Substitutions in a minibinder against a Nisaea STAS domain-containing protein

The target is a STAS domain-containing protein from Nisaea.

Target sequence: MTGHMLNIEIVDGILRIEVAGSLDAETAFHLDQQINARYPDATEGIVLNLNHTEFMDSAGVGFVVRLRERAKRASNSFEIIRVGGQPRRLLEQIGGISILELKGNEGDIANA

Starting binder sequence: NEEIKEEIKQIKKIRKIFRNQYKYSKDELKKSGKLGQAEQLTKDFDDLEKFIDEVIKKKEKELQ

In silico complex, binder last:
């Protein structure tokens, strides 16, 4: 476990999650624990920032899917931002951009 | 329509790859004595499989 590889905070009711390095079974497990403790305060939505995520495996994909499911059940928003490289290719292969709401590819926030 | 059929085929192939990866990761966690994480991984794959099946069903509707 590397504490500086993840950051979780709530801003204006949005649960903001940052993962640096690898999103795998171990990091997903630690993230789940922290998110469960803070999720009652996430009244508006979830933003998953993968800007510094260099690698993702199937356990990481599972984490993303679970997070989306949690947001949907609460009628909360869900976004994945700044995803690129290997993680983006993997997420696109399993669900396409629209289903996982992949946005802001390759650097900046893009509304178009 | 042929592009959609190919996409469905690729998604099914990836589902199989993910199942194998989950089995491997689960075994690694058990070897490390992290049994709670291994059991959670089993439940996590069920959610992932359901999501992938949802994607496949939506793509199949587009063929009609």
């Amino acid at each position: 476990m590397t504490g500086h590889m993840l950051n979780i905070e709530i801003v204006d009711g949005i649960l903001r999650i940052e993962v640096a390095g690898s999103l795998d079974a171990e990091t997903a497990f630690h993230l789940d624990q922290q998110i469960n403790a803070r999720y009652p305060d996430a009244t508006e939505g979830i933003v998953l920032n993968l800007n510094h995520t260099e690698f993702m495996d199937s356990a990481g994909v599972g984490f993303v899917v679970r997070l989306r499911e949690r947001a949907k059940r609460a009628s909360n928003s869900f976004e994945i931002i700044r995803v690129g490289g290997q993680p983006r290719r993997l997420l696109e292969q399993i669900g396409g951009i629209s289903i996982l709401e992949l946005k802001g590819n390759e650097g900046d926030i893009a509304n178009a | 329509n042929e592009e959609i059929k190919e996409e469905i085929k690729q998604i099914k192939k990836i589902r199989k790859i993910f199942r194998n990866q989950y089995k491997y990761s689960k075994d690694e966690l058990k070897k490390s004595g992290k049994l709670g994480q291994a059991e959670q991984l089993t439940k996590d794959f069920d959610d992932l499989e359901k999501f992938i099946d949802e994607v496949i069903k939506k793509k199949e509707k587009e063929l009609q």

All structures and binding outcomes here are computed predictions, not measurements.

Mutant 1 is E to R at position 28, in binder helix 1. In the modelled complex, it binds about as favorably as the starting design. Neither side chain keeps a contact with the target, which probably explains why reversing the charge matters so little. The starting design remains the incumbent, the design on which the next mutant is built.

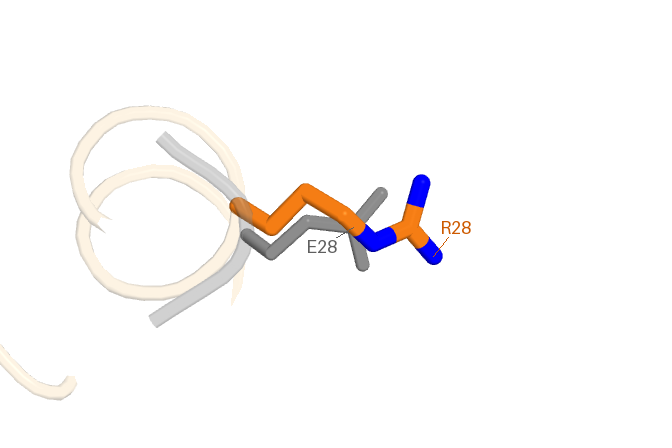
E to R at position 28, with the old binder laid onto the new pose, old side chain gray and new orange; target residues, otherwise blue, are too distant to draw. Only one of the repeated predictions is pictured each time, with dashes for its possible hydrogen bonds; the text counts only contacts that most of the models share.

Mutant 2 is Y to L at position 22, in helix 1. The substitution is predicted to impair binding. Binder Y22 hydrogen-bonds to the backbone of target S58 and rests against S58 and A59, whereas with leucine the binder cannot be placed reliably. Leucine may lack the reach or polar group this spot needs. Y22 stays.

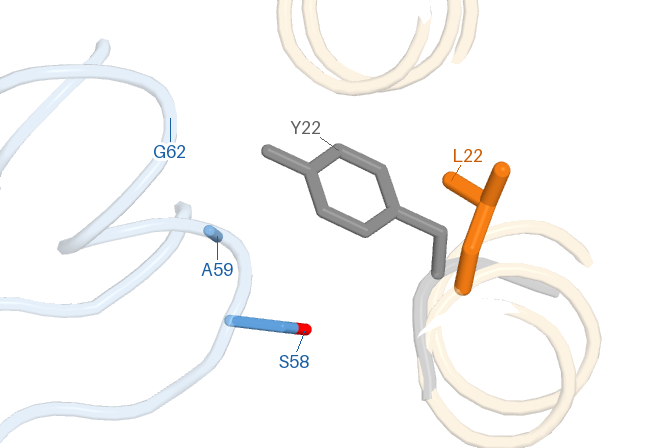
Y to L at position 22, beside target S58, A59 and G62.

Mutant 3 is D to W at position 44, in helix 2. Against the incumbent, it is predicted to win on binding. Binder D44 forms a salt bridge with target R66 but sits near the like charge of target D32. Tryptophan lies against target A28, F29, D32 and R66, and binder Q40 and L41 now meet target F29. Broad packing and relief of repulsion plausibly outweigh the lost salt bridge. This mutant becomes the incumbent.

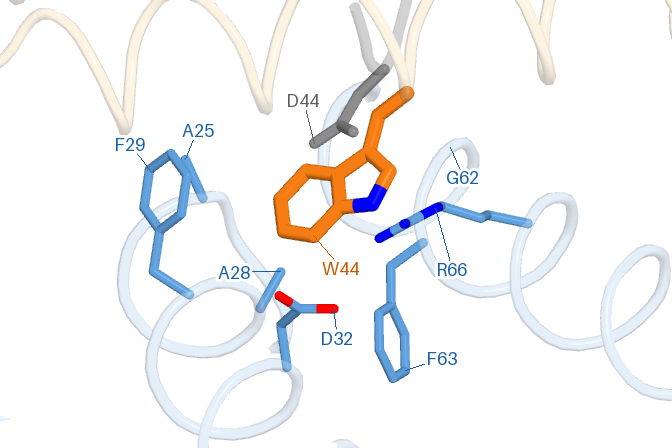
D to W at position 44, among target residues including A28, F29, D32 and R66.

Mutant 4 combines Q to E at position 37, L to I at position 48 and F to K at position 51, all in helix 2. Its computed binding is far less favorable than the incumbent's. Beforehand, binder Q37 meets target F29, L48 meets target G62 and V65, and F51 covers target V65, I94 and I99. The mutant has no dependable placement and is dropped. Lysine on that nonpolar patch is a plausible cause, though it is not tested alone.

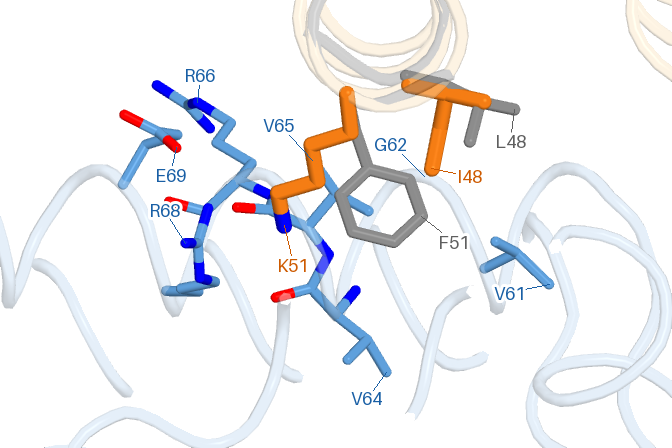
F to K at position 51 and L to I at position 48, laid onto the earlier design's pose near target G62, V65 and R68.

Mutant 5 is K to E at position 43, in helix 2. It has essentially no effect on predicted binding. Binder K43 has no lasting contact, while E43 forms a salt bridge with target R66, and binder Q40 gains a hydrogen bond to target D32. These polar pairs may only repay the cost of shedding water. K43 stays.

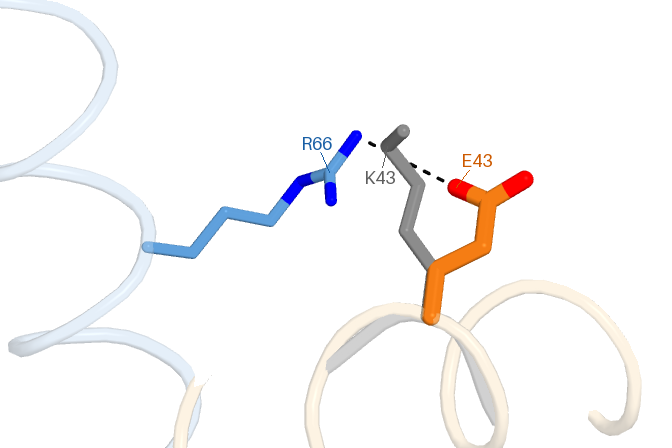
K to E at position 43, beside target R66.

Mutant 6 combines L to M at position 48, V to G at position 55 and K to R at position 58, along helix 2. It is expected to lose to the incumbent on binding. Binder M48 keeps target G62 but trades V65 for S58 and V61. Binder G55 loses a faint contact with target I94, and binder R58 just grazes target I99. Binder Y22 also lets go of target S58 and A59. That loss, or glycine loosening the helix, could contribute. Nothing is kept.

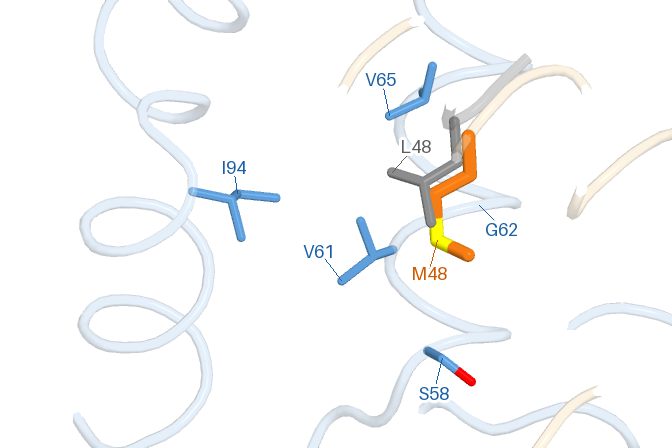
L to M at position 48, near target S58, V61, G62 and V65.

Mutant 7 is L to F at position 41, in helix 2. In simulation, it binds about as favorably as the incumbent. The side chain moves from target F29 to A25, and binder I11 picks up target I94. This looks like an even exchange, and L41 stays.

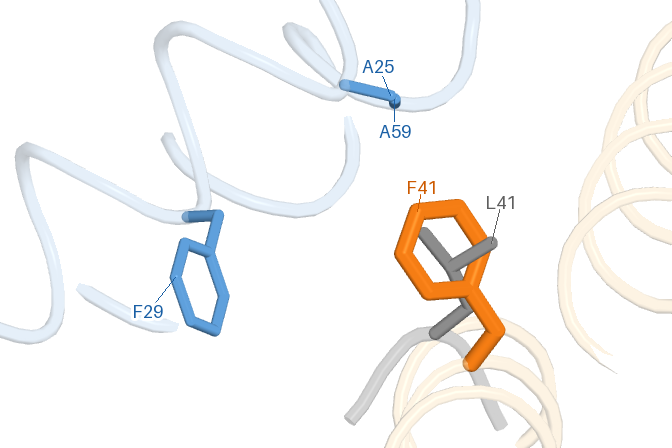
L to F at position 41, near target A25, F29 and A59.

Mutant 8 is W to I at position 44. The substitution impairs predicted binding. Tryptophan spans target A28, F29, D32 and R66, whereas isoleucine reaches only G62. Binder Q40 gains a hydrogen bond to target D32, but binder Y22 loses its contacts. Isoleucine seems too small to cover this surface, and W44 stays.

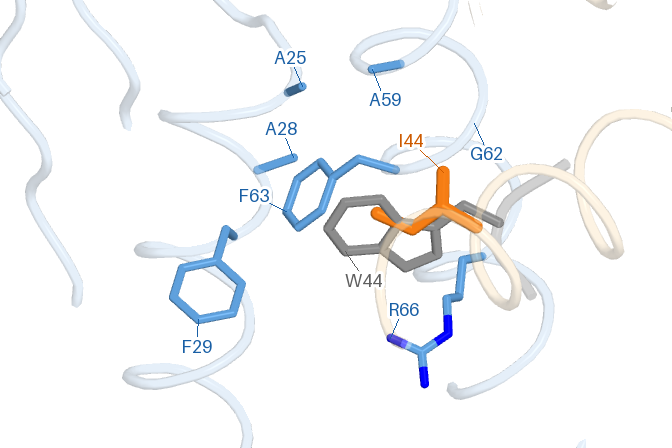
W to I at position 44, near target A28, F29, G62 and R66.

Mutant 9 is F to N at position 18, in helix 1. Against the incumbent, it is predicted to lose heavily. Binder F18 rests on target S58, L90 and I94, of which asparagine retains only S58. Binder Y22 disengages too, and added packing by binder I11 and W44 does not compensate. The surface around target L90 apparently needs a nonpolar partner. F18 stays.

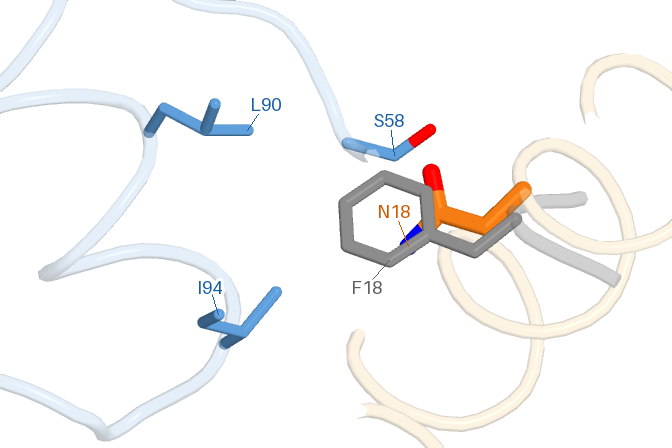
F to N at position 18, near target S58, L90 and I94.

Mutant 10 combines Y to H at position 22, W to Y at position 44 and L to V at position 48. In the modelled complex, it binds less favorably than the incumbent. Binder Y44 packs widely and hydrogen-bonds to target D32 and the A28 backbone. However, binder H22 only brushes target S58, V48 trades target G62 and V65 for V61, and L41 shifts from target F29 to A59. Losses at positions 22 and 48 may outweigh the new bonds, but the effects cannot be separated. The incumbent stands.

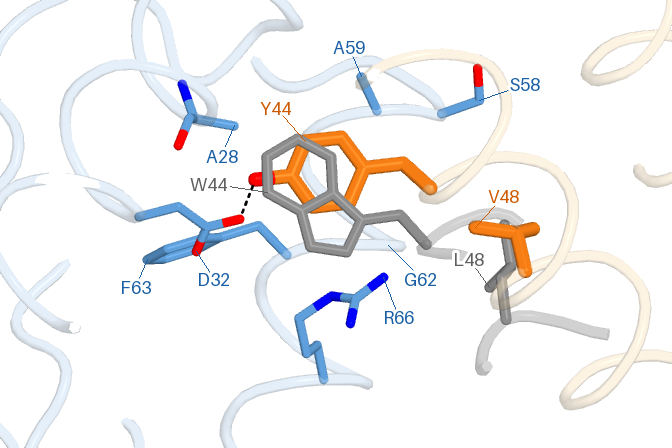
W to Y at position 44 and L to V at position 48, near target A28, D32, G62 and R66.

Mutant 11 combines I to M at position 14 and F to Y at position 18, in helix 1, with D to W at position 47, in helix 2. Together they impair computed binding. Binder M14 keeps target Q93 but loses I94, Y18 keeps the phenylalanine's partners, and W47 reaches target E69 as well as R66. Packing grows elsewhere, yet binder Y22 comes away from target S58 and A59. The contacts single out no cause, and the mutant is dropped.

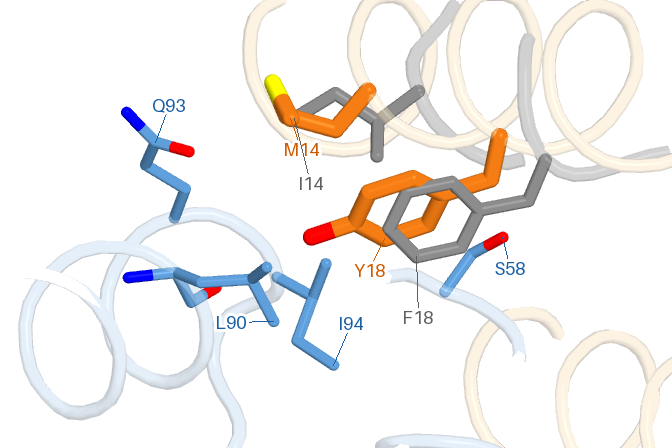
F to Y at position 18 and I to M at position 14, near target S58, L90, Q93 and I94.

Mutant 12 combines Y to H at position 22, Q to Y at position 40 and V to S at position 55. It is expected to lose to the incumbent by a wide margin. Binder Y40 keeps target F29 and adds a hydrogen bond to D32, while binder S55 meets target I99 instead of grazing I94. Binder H22 holds no stable contact, and L41 leaves target F29. Losing Y22 is again a suspect. Nothing is carried forward.

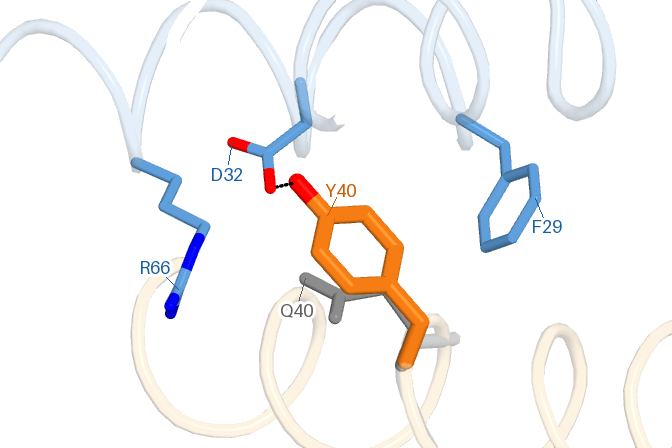
Q to Y at position 40, near target F29, D32 and R66.

Mutant 13 combines Q to L at position 37, F to L at position 51 and V to L at position 55. In simulation, it binds far less favorably than the incumbent. The original residues touch target F29 and the V65, I94 and I99 patch, but the mutant's placement is too uncertain to assign contacts. Nonpolar character alone may not replace the ring of binder F51. The incumbent stands.

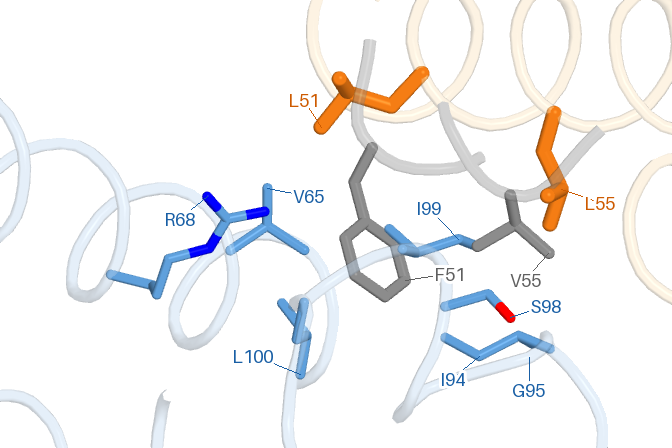
F to L at position 51 and V to L at position 55, near target V65, I94, I99 and L100.

Mutant 14 combines F to L at position 18, Q to M at position 37 and D to S at position 47. Together they greatly improve predicted binding. Binder L18 gives up target I94, keeps S58 and L90, and adds a backbone hydrogen bond to S58. Binder M37 reaches target E26 as well as F29, and binder S47 hydrogen-bonds to target R66 and E69, where aspartate only leaned on R66.

Elsewhere, binder loop residue K34 forms a salt bridge with target E26, L41 gains target A59, and W44 gains target G62, although binder Q21 and Y22 lose some of their hold on target S58. Serine may suit the neighborhood of target E69 better than an acid does, but no substitution can be credited alone. All three pass into the new incumbent.

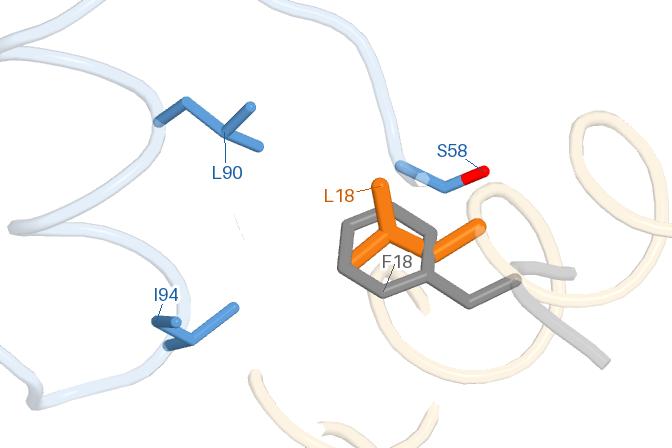
F to L at position 18, near target S58, L90 and I94.

Mutant 15 combines Q to L at position 21, in helix 1, with K to M at position 43 and F to I at position 51. Against the new incumbent, it is predicted to lose heavily. Beforehand, binder Q21 hydrogen-bonds to the target S58 backbone, K43 lies along target R66, and F51 covers target V65, I94, G96, I99 and L100. No reliable arrangement emerges, as with the other mutants lacking F51, and the set is discarded.

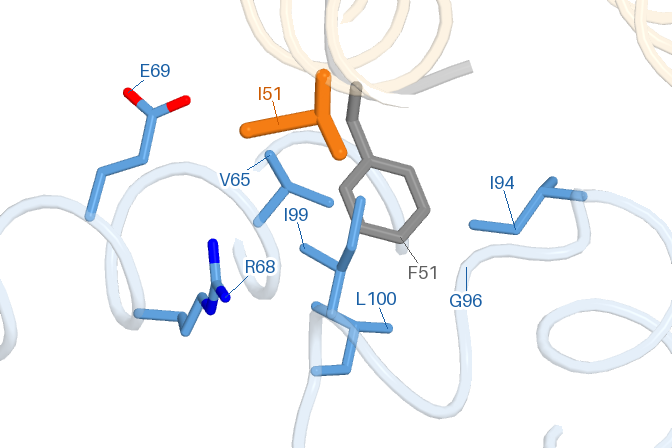
F to I at position 51, near target V65, I94, G96, I99 and L100.

Mutant 16 combines I to R at position 14, K to D at position 43 and W to V at position 44. Its modelled binding is far less favorable than the incumbent's. Binder R14 hydrogen-bonds to target Q93 but leaves L90, and D43 scarcely reaches target R66. Binder V44 meets target A59, G62 and R66 but abandons A28, F29, D32 and F63, while binder S47 loses its hydrogen bonds. Reduced packing probably contributes, and the mutant is dropped.

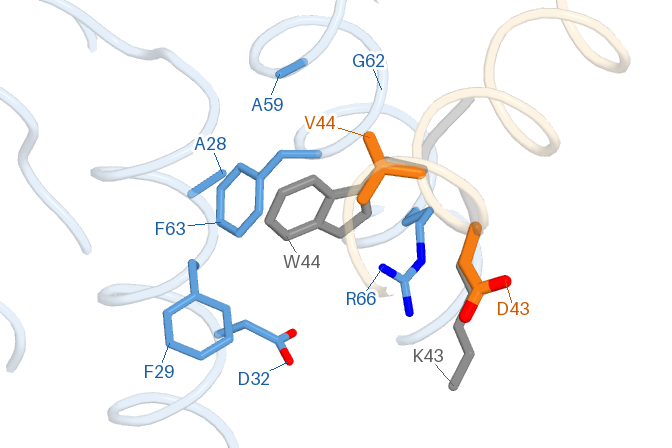
W to V at position 44 and K to D at position 43, near target F29, D32, F63 and R66.

The best design overall is mutant 14, predicted to bind far better than the start, with a confidently modelled interface. It carries F to L at position 18, Q to M at position 37, D to W at position 44 and D to S at position 47.

Final binder sequence: NEEIKEEIKQIKKIRKILRNQYKYSKDELKKSGKLGMAEQLTKWFDSLEKFIDEVIKKKEKELQ

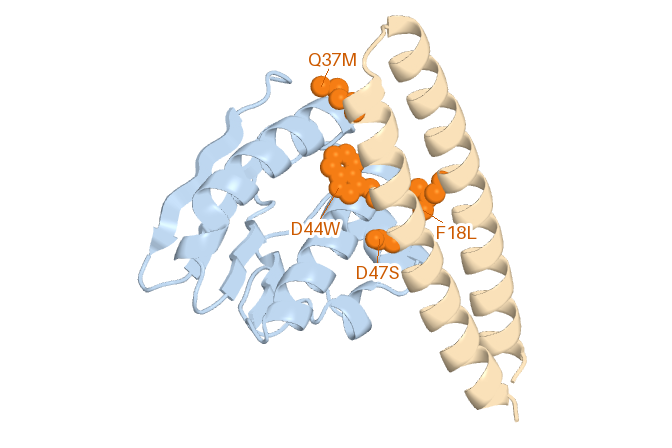
The final complex, with the target pale blue, the binder pale orange and side chains that differ from the start as orange spheres.

The predictions favor a binder with large aromatic residues on helix 2. Binder W44, the only substitution to help in isolation, covers the target surface from F29 to R66, and aspartate or smaller branched residues fare worse there. Binder F51 covers the nonpolar patch around target V65, I94 and I99. Every mutant replacing it fares far worse, although each also carries other substitutions.

On helix 1, the predictions favor a nonpolar residue at position 18 against target L90, tyrosine at position 22 beside target S58 and, less certainly, I14 and Q21. Binder L18, M37 and S47 are favored as a set, and L48 is best left in place on the evidence of combined substitutions. An extra salt bridge from position 43 brings no predicted gain. The changes to avoid are shrinking W44 or F51, replacing Y22, and putting a small polar side chain at position 18.